The target is the large ribosomal subunit protein uL22 from bacteria, and the binder is a nanobody. The site poses a mixed chemical problem. One side is a helix and the loop before it, greasy in places but broken up by polar side chains. The other is a strand and a loop where small nonpolar residues sit among acidic ones. A good binder has to cover the grease without stranding the polar groups, and has to answer the negative charge. Every structure and every verdict on binding here comes from computation, not from an experiment.

Target sequence: MESRAISRYNRVSARKARLVADVVRGLPVEQAVHALELMPKKAAPIIQKTILAAVANARQKDEAMGMSEADFVISEIIVEEGPTQKRIRARAQGRAFRIRKRTSHIKVTVAAGVETDNAAAGE

Starting nanobody: QVQLQESGGGLVQAGGSLRLSCKASGITFSAHLTTWYRQAPGKERELVALILITGSTNTVDSVKGRFTISRDNVQNTVYLEMNNLKPEDTAVYYCNAYNPAIIKIYWGQGTQVTVSS

Residues are numbered straight along each chain, not by an antibody scheme. All mutations are in the nanobody. At the start, its CDR1 and CDR2 face mainly the target's helix side (L27, Q31, A35, L38), while the tip of CDR3 runs along V73, V114, E115 and D117. This is the first working design.

Problem: Can the greasy contacts be reshaped by L52F+Y98I? In CDR2, L52 only grazes the target's V23. In CDR3, Y98 lies against the target's L27 and P28.

Solution: The pair is predicted to be deleterious, and the working design stays as it was. The model finds no reliable placement for either new side chain. Isoleucine lacks tyrosine's aromatic ring, which may matter beside L27 and P28, but the two mutations are not separated here.

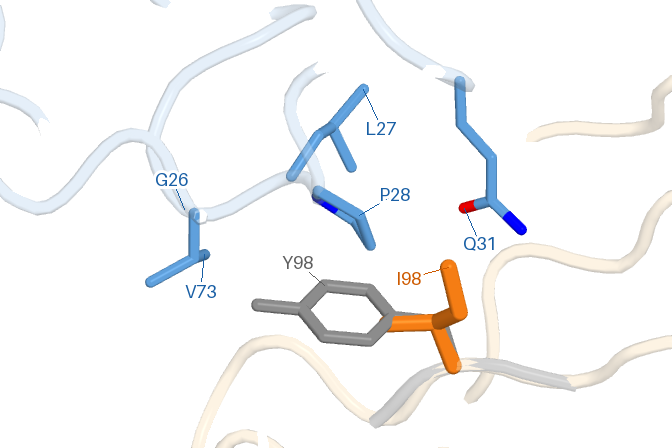
Y98I in close-up, old side chain gray and new one orange, laid onto the working design's pose with target residues G26, L27, P28, Q31 and V73 in blue. Only one of the repeated predictions is pictured each time, with dashes for its possible hydrogen bonds; the text goes by what most predictions agree on, which may be fewer bonds.

Problem: How much side chain does the middle of CDR2 need? L50 packs against the target's A35, and L50V trims it while keeping it nonpolar.

Solution: This variant is expected to reduce affinity, so L50 is kept. V50 has no dependable position in the model. The likely reason is size: valine is smaller than leucine and probably covers less of the helix.

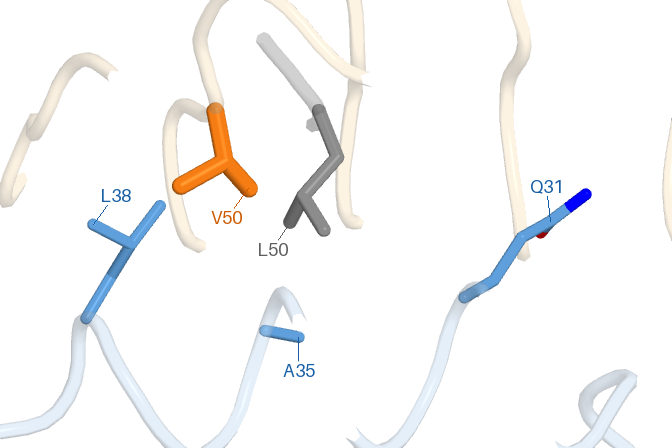
L50V in close-up, with target residues Q31, A35 and L38.

Problem: What do L33M+N58L do at the edges of the helix contact? L33, in CDR1, packs on the target's L27 and Q31. N58, in CDR2, rests on the target's L38.

Solution: Affinity is expected to drop, and neither mutation is carried forward. The model is unsure where M33 and L58 would sit. Both are nonpolar and their target neighbors are partly so, which means the contacts alone don't explain the result.

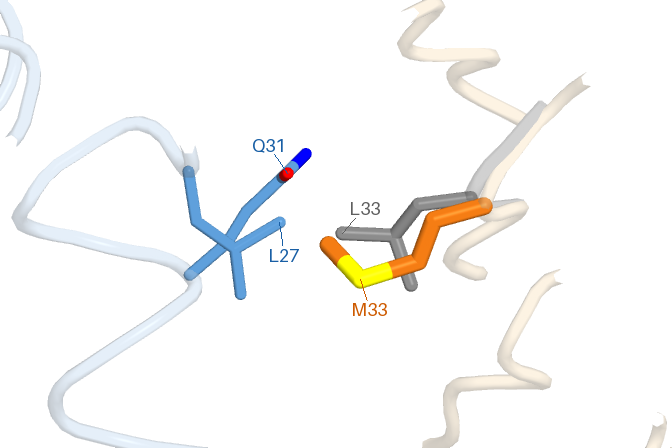
L33M in close-up, laid onto the working design's pose, with target residues L27 and Q31.

Problem: Position 50 again, now with a larger side chain that is both aromatic and polar. L50Y replaces the leucine that packs on the target's A35.

Solution: The mutation is predicted to be beneficial, and L50Y joins the working design. Y50 packs on the target's Q31 and H34 and hydrogen-bonds to H34. The whole pose shifts: Y37 in the framework now hydrogen-bonds to Q31 and packs on A70, while N96 gives up its own bond to Q31. Tyrosine probably suits this spot because it offers a broad ring and a hydroxyl to a surface that is part greasy, part polar.

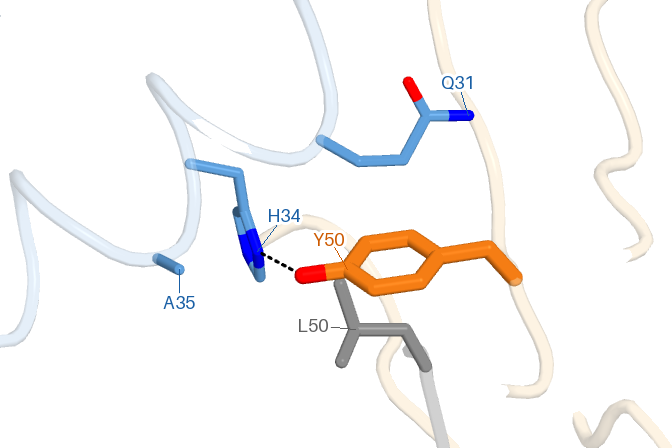
L50Y in close-up, with target residues Q31, H34 and A35.

Problem: Does the kind of positive charge matter near the tip of CDR3? In the shifted pose, K104 packs on the target's V114. K104R keeps the charge but changes the group that carries it.

Solution: K104R is predicted to be neutral, and the working design keeps its lysine. R104 makes no lasting contact with the target, and L33 loses its touch on P28. Since both side chains are long and positive, a small effect is unsurprising.

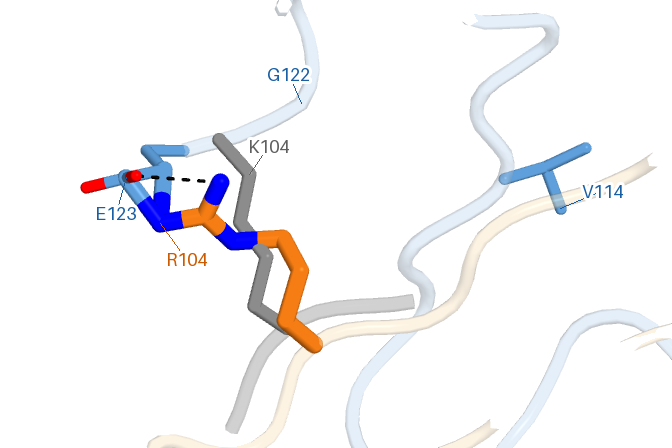
K104R in close-up, with target residues V114, G122 and E123.

Problem: Can a charged residue stand in for Y98? This CDR3 tyrosine now packs on the target's G26, L27, P28 and V73, and its side chain hydrogen-bonds to the backbone of G26. The mutation is Y98E.

Solution: A large loss of affinity is expected, and Y98 stays. The model cannot place E98 with confidence. Glutamate swaps an aromatic ring for a negative charge, probably a poor match for a mostly nonpolar pocket of neighbors.

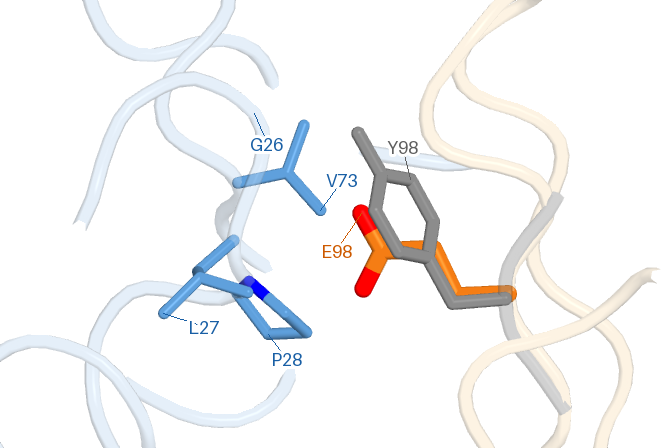
Y98E in close-up, laid onto the working design's pose, with target residues G26, L27, P28 and V73.

Problem: Would the same acidic side chain work in CDR2? Y50 packs on the target's Q31 and H34 and hydrogen-bonds to H34. The variant carries Y50E.

Solution: Y50E is predicted to be strongly deleterious and is dropped. No trustworthy pose emerges for E50. Glutamate can form hydrogen bonds, so the missing piece is more likely the ring's broad surface.

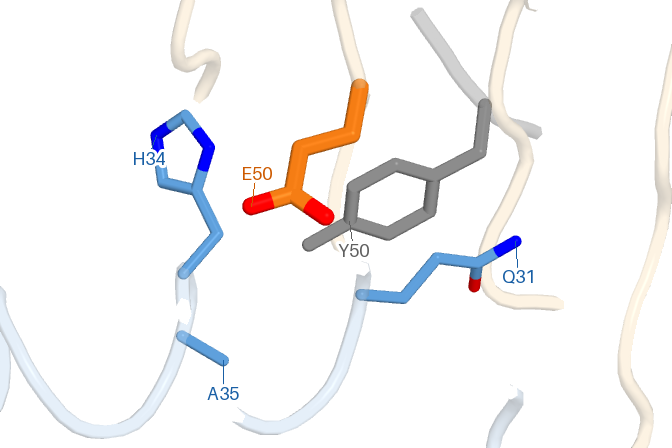
Y50E in close-up, with target residues Q31, H34 and A35.

Problem: What if CDR3 becomes slimmer in one place and bulkier in another, with Y98V+K104W? Y98 touches the target's G26, L27, P28 and V73. K104 packs on V114.

Solution: The prediction is a steep fall in affinity, and the working design is unchanged. Neither V98 nor W104 settles convincingly in the model. Valine removes the aromatic ring at 98, a plausible cause, though K104W could share the blame.

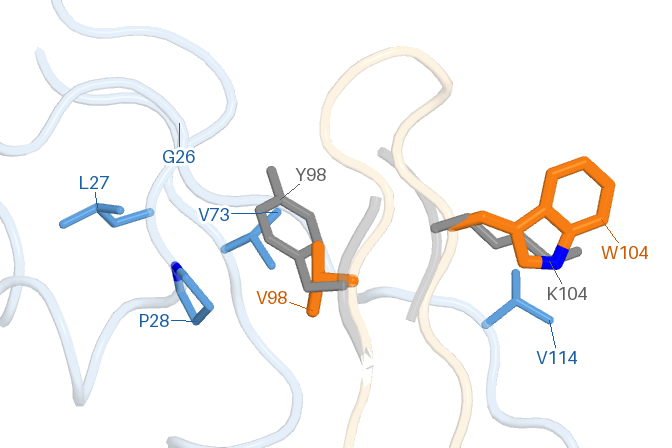
Y98V and K104W in close-up, laid onto the working design's pose, with target residues G26, L27, P28, V73 and V114.

Problem: Is there room for a different ring in CDR2 and a new one in CDR3? The variant is Y50H+I105Y. Y50 packs on and hydrogen-bonds to the target's H34, and also packs on Q31. I105 packs on the target's V73 and G113.

Solution: Together these are expected to reduce affinity greatly, so both old residues remain. The model gives no firm position for H50 or Y105. Histidine is smaller than tyrosine and lacks its hydroxyl, which may contribute, but the pair hides which change costs more.

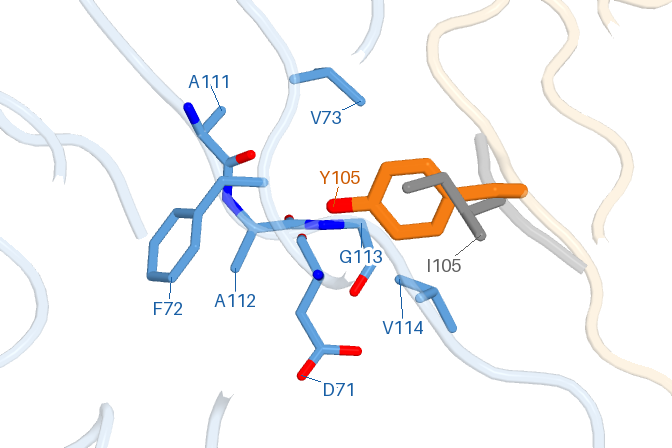
I105Y in close-up, laid onto the working design's pose, with target residues D71, F72, V73, A111, A112, G113 and V114.

Problem: Should the CDR3 tip be less greasy? I103R+I105T makes it so. I103 merely brushes the target's V73, while I105 packs on V73 and G113.

Solution: The variant is predicted to be strongly beneficial, and both mutations enter the working design. T105 packs on the target's V114 and T116, and its backbone pairs with that of E115 and D117. R103 lies lightly near several residues, including E2 and E115. The pose shifts too: Y50's side chain gains hydrogen bonds to the backbone of Q31 and A35, and N58 packs on L38, while Y37 leaves A70 and Y98 leaves G26. A positive charge near two acidic residues probably helps, but the mutations cannot be credited separately.

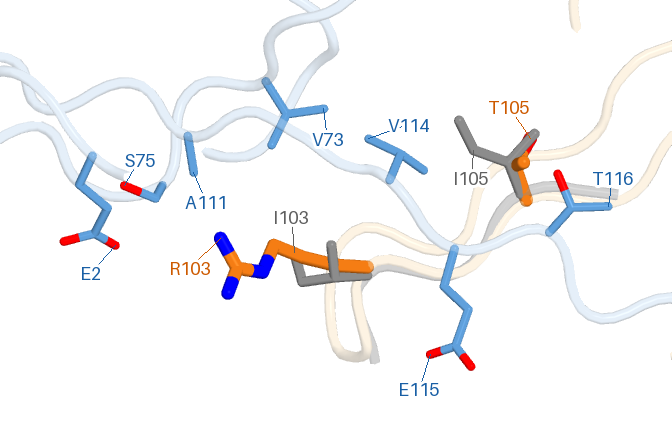
I103R and I105T in close-up, with the old binder laid onto the new pose and target residues E2, V73, S75, A111, V114, E115 and T116.

Problem: Two earlier mutations return in a new combination, L52F+K104R. L52 now packs on the target's L27. K104 packs on D117 and forms a salt bridge with it.

Solution: The pair is expected to enhance affinity, and both mutations are carried forward. The contacts don't explain why. F52 still packs on L27, R104 only grazes V114, the salt bridge to D117 disappears, and T59 loses a backbone hydrogen bond to H34. Which mutation helps remains open.

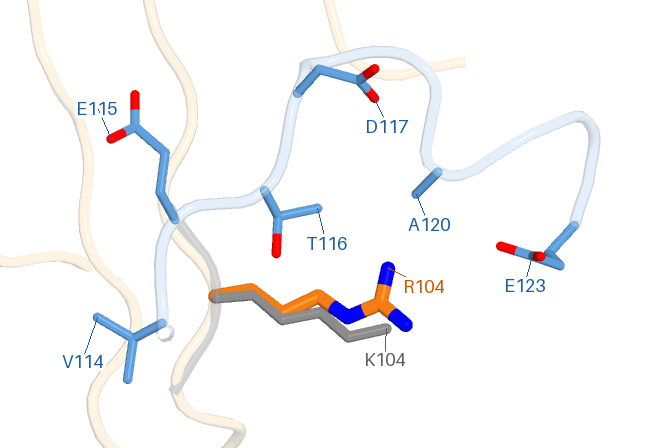
K104R in close-up, with target residues V114, E115, T116, D117, A120 and E123.

Problem: Can asparagine, small and polar, serve both loops? The variant is Y50N+T105N. Y50 packs on the target's Q31 and H34, and its side chain hydrogen-bonds to H34 and to the backbone of Q31 and A35. T105 packs on V114.

Solution: Predicted affinity falls sharply, and neither change is kept. Both asparagines lack a confident placement. Asparagine has no ring to replace tyrosine's at 50, a likely part of the loss, though T105N is not tested apart from it.

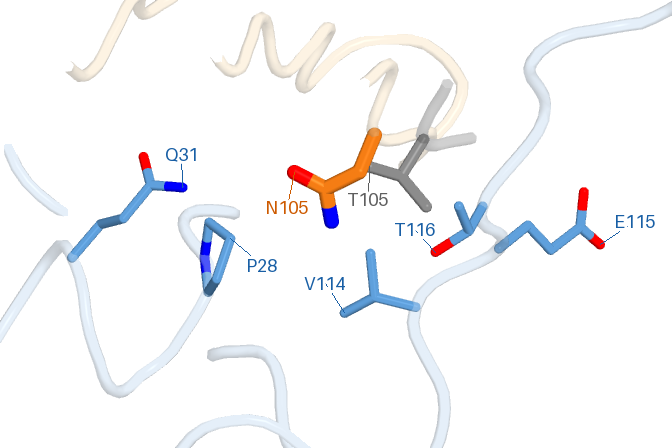
T105N in close-up, with target residues P28, Q31, V114, E115 and T116.

Problem: Does R103 need its charge? In the working design it forms a salt bridge with the target's E2 and packs on S75. R103L replaces it with a nonpolar side chain.

Solution: This single mutation is predicted to be highly deleterious, and R103 stays. L103 finds no steady home in the model. Leucine cannot form a salt bridge with E2, which is the simplest explanation.

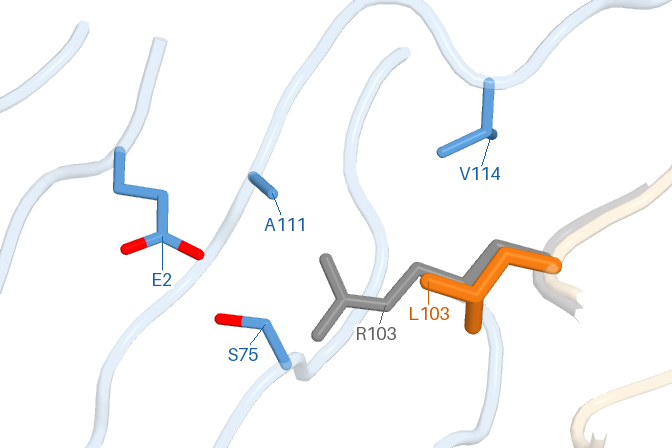
R103L in close-up, laid onto the working design's pose, with target residues E2, S75, A111 and V114.

Problem: If a charge is one option at position 98, a neutral polar side chain is another. Y98 packs on the target's P28 and V73, and the mutation is Y98Q.

Solution: Y98Q is expected to weaken binding severely, so the tyrosine remains. Q98 is not placed reliably. Glutamine is polar and has no ring, probably a poor trade beside a proline and a valine.

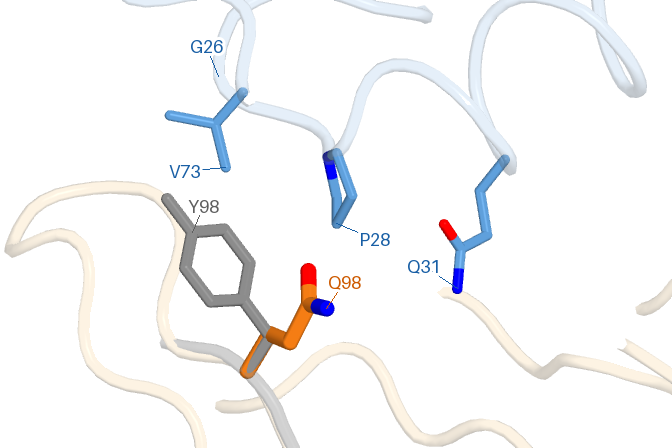
Y98Q in close-up, laid onto the working design's pose, with target residues G26, P28, Q31 and V73.

Problem: What happens when both loops turn greasy, with Y50L+R103L? Y50 holds the target's Q31, H34 and A35 through packing and hydrogen bonds. R103 bridges to E2 and packs on S75.

Solution: The double mutant is predicted to be far less favorable, and the working design stands. Neither leucine has a credible pose. Leucine offers no hydrogen bond at 50 and no charge at 103. R103L is already costly alone, so the share due to Y50L is unclear.

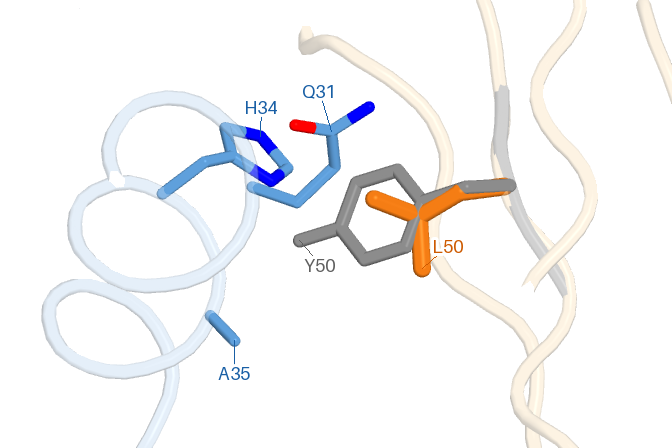
Y50L in close-up, laid onto the working design's pose, with target residues Q31, H34 and A35.

Problem: Can the tyrosine of CDR2 move two places along? Y50L+F52Y puts leucine at 50, where Y50 meets Q31, H34 and A35 of the target, and a hydroxyl at 52, where F52 packs on L27.

Solution: A large drop in affinity is expected, and neither mutation is adopted. The model is confident about neither L50 nor Y52. Losing tyrosine's polar group at 50 may be part of it, but F52Y cannot be ruled out as a cause.

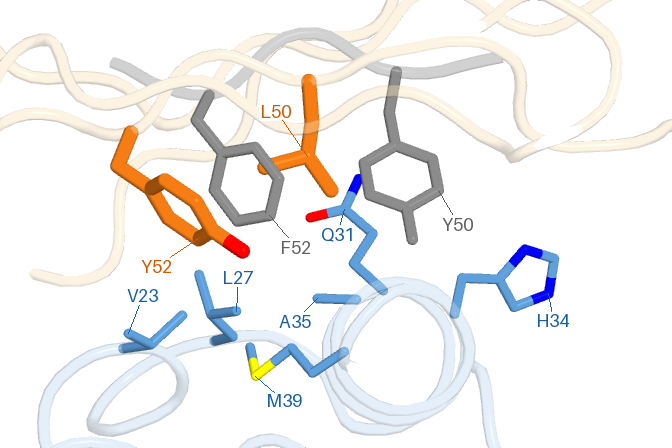
Y50L and F52Y in close-up, with target residues V23, L27, Q31, H34, A35 and M39.

The best design overall is therefore the L52F+K104R variant, which carries L50Y, L52F, I103R, K104R and I105T. It is predicted to bind far better than the starting nanobody, with a confidently modelled interface.

Final design: QVQLQESGGGLVQAGGSLRLSCKASGITFSAHLTTWYRQAPGKERELVAYIFITGSTNTVDSVKGRFTISRDNVQNTVYLEMNNLKPEDTAVYYCNAYNPAIRRTYWGQGTQVTVSS

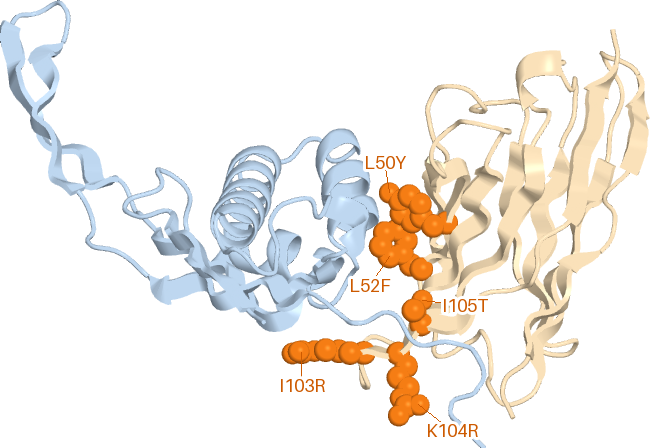
The whole final complex, with the target in pale blue, the nanobody in pale orange and the side chains that differ from the start as orange spheres.

What does this target want from a binder? The predictions favor a large aromatic side chain with a hydroxyl at position 50, facing the target's Q31, H34 and A35. Tyrosine beats leucine there, while valine and glutamate each lose ground on their own. At 98 they favor keeping tyrosine against P28 and V73: glutamate and glutamine are both costly alone, and isoleucine and valine do poorly in pairs. At 103 they favor a positive charge that can reach E2, and leucine is a poor substitute.

Other lessons are softer. Threonine at 105 looks suitable beside V114, but it arrived with I103R. Phenylalanine at 52 fits against L27, yet its benefit appears only alongside K104R. At 104, lysine and arginine look nearly interchangeable when swapped alone, and tryptophan is tested only with Y98V. L33 and N58 are best left alone until their mutations are separated. Above all, the predictions advise against acidic side chains at 50 and 98, and against giving up the charge at 103.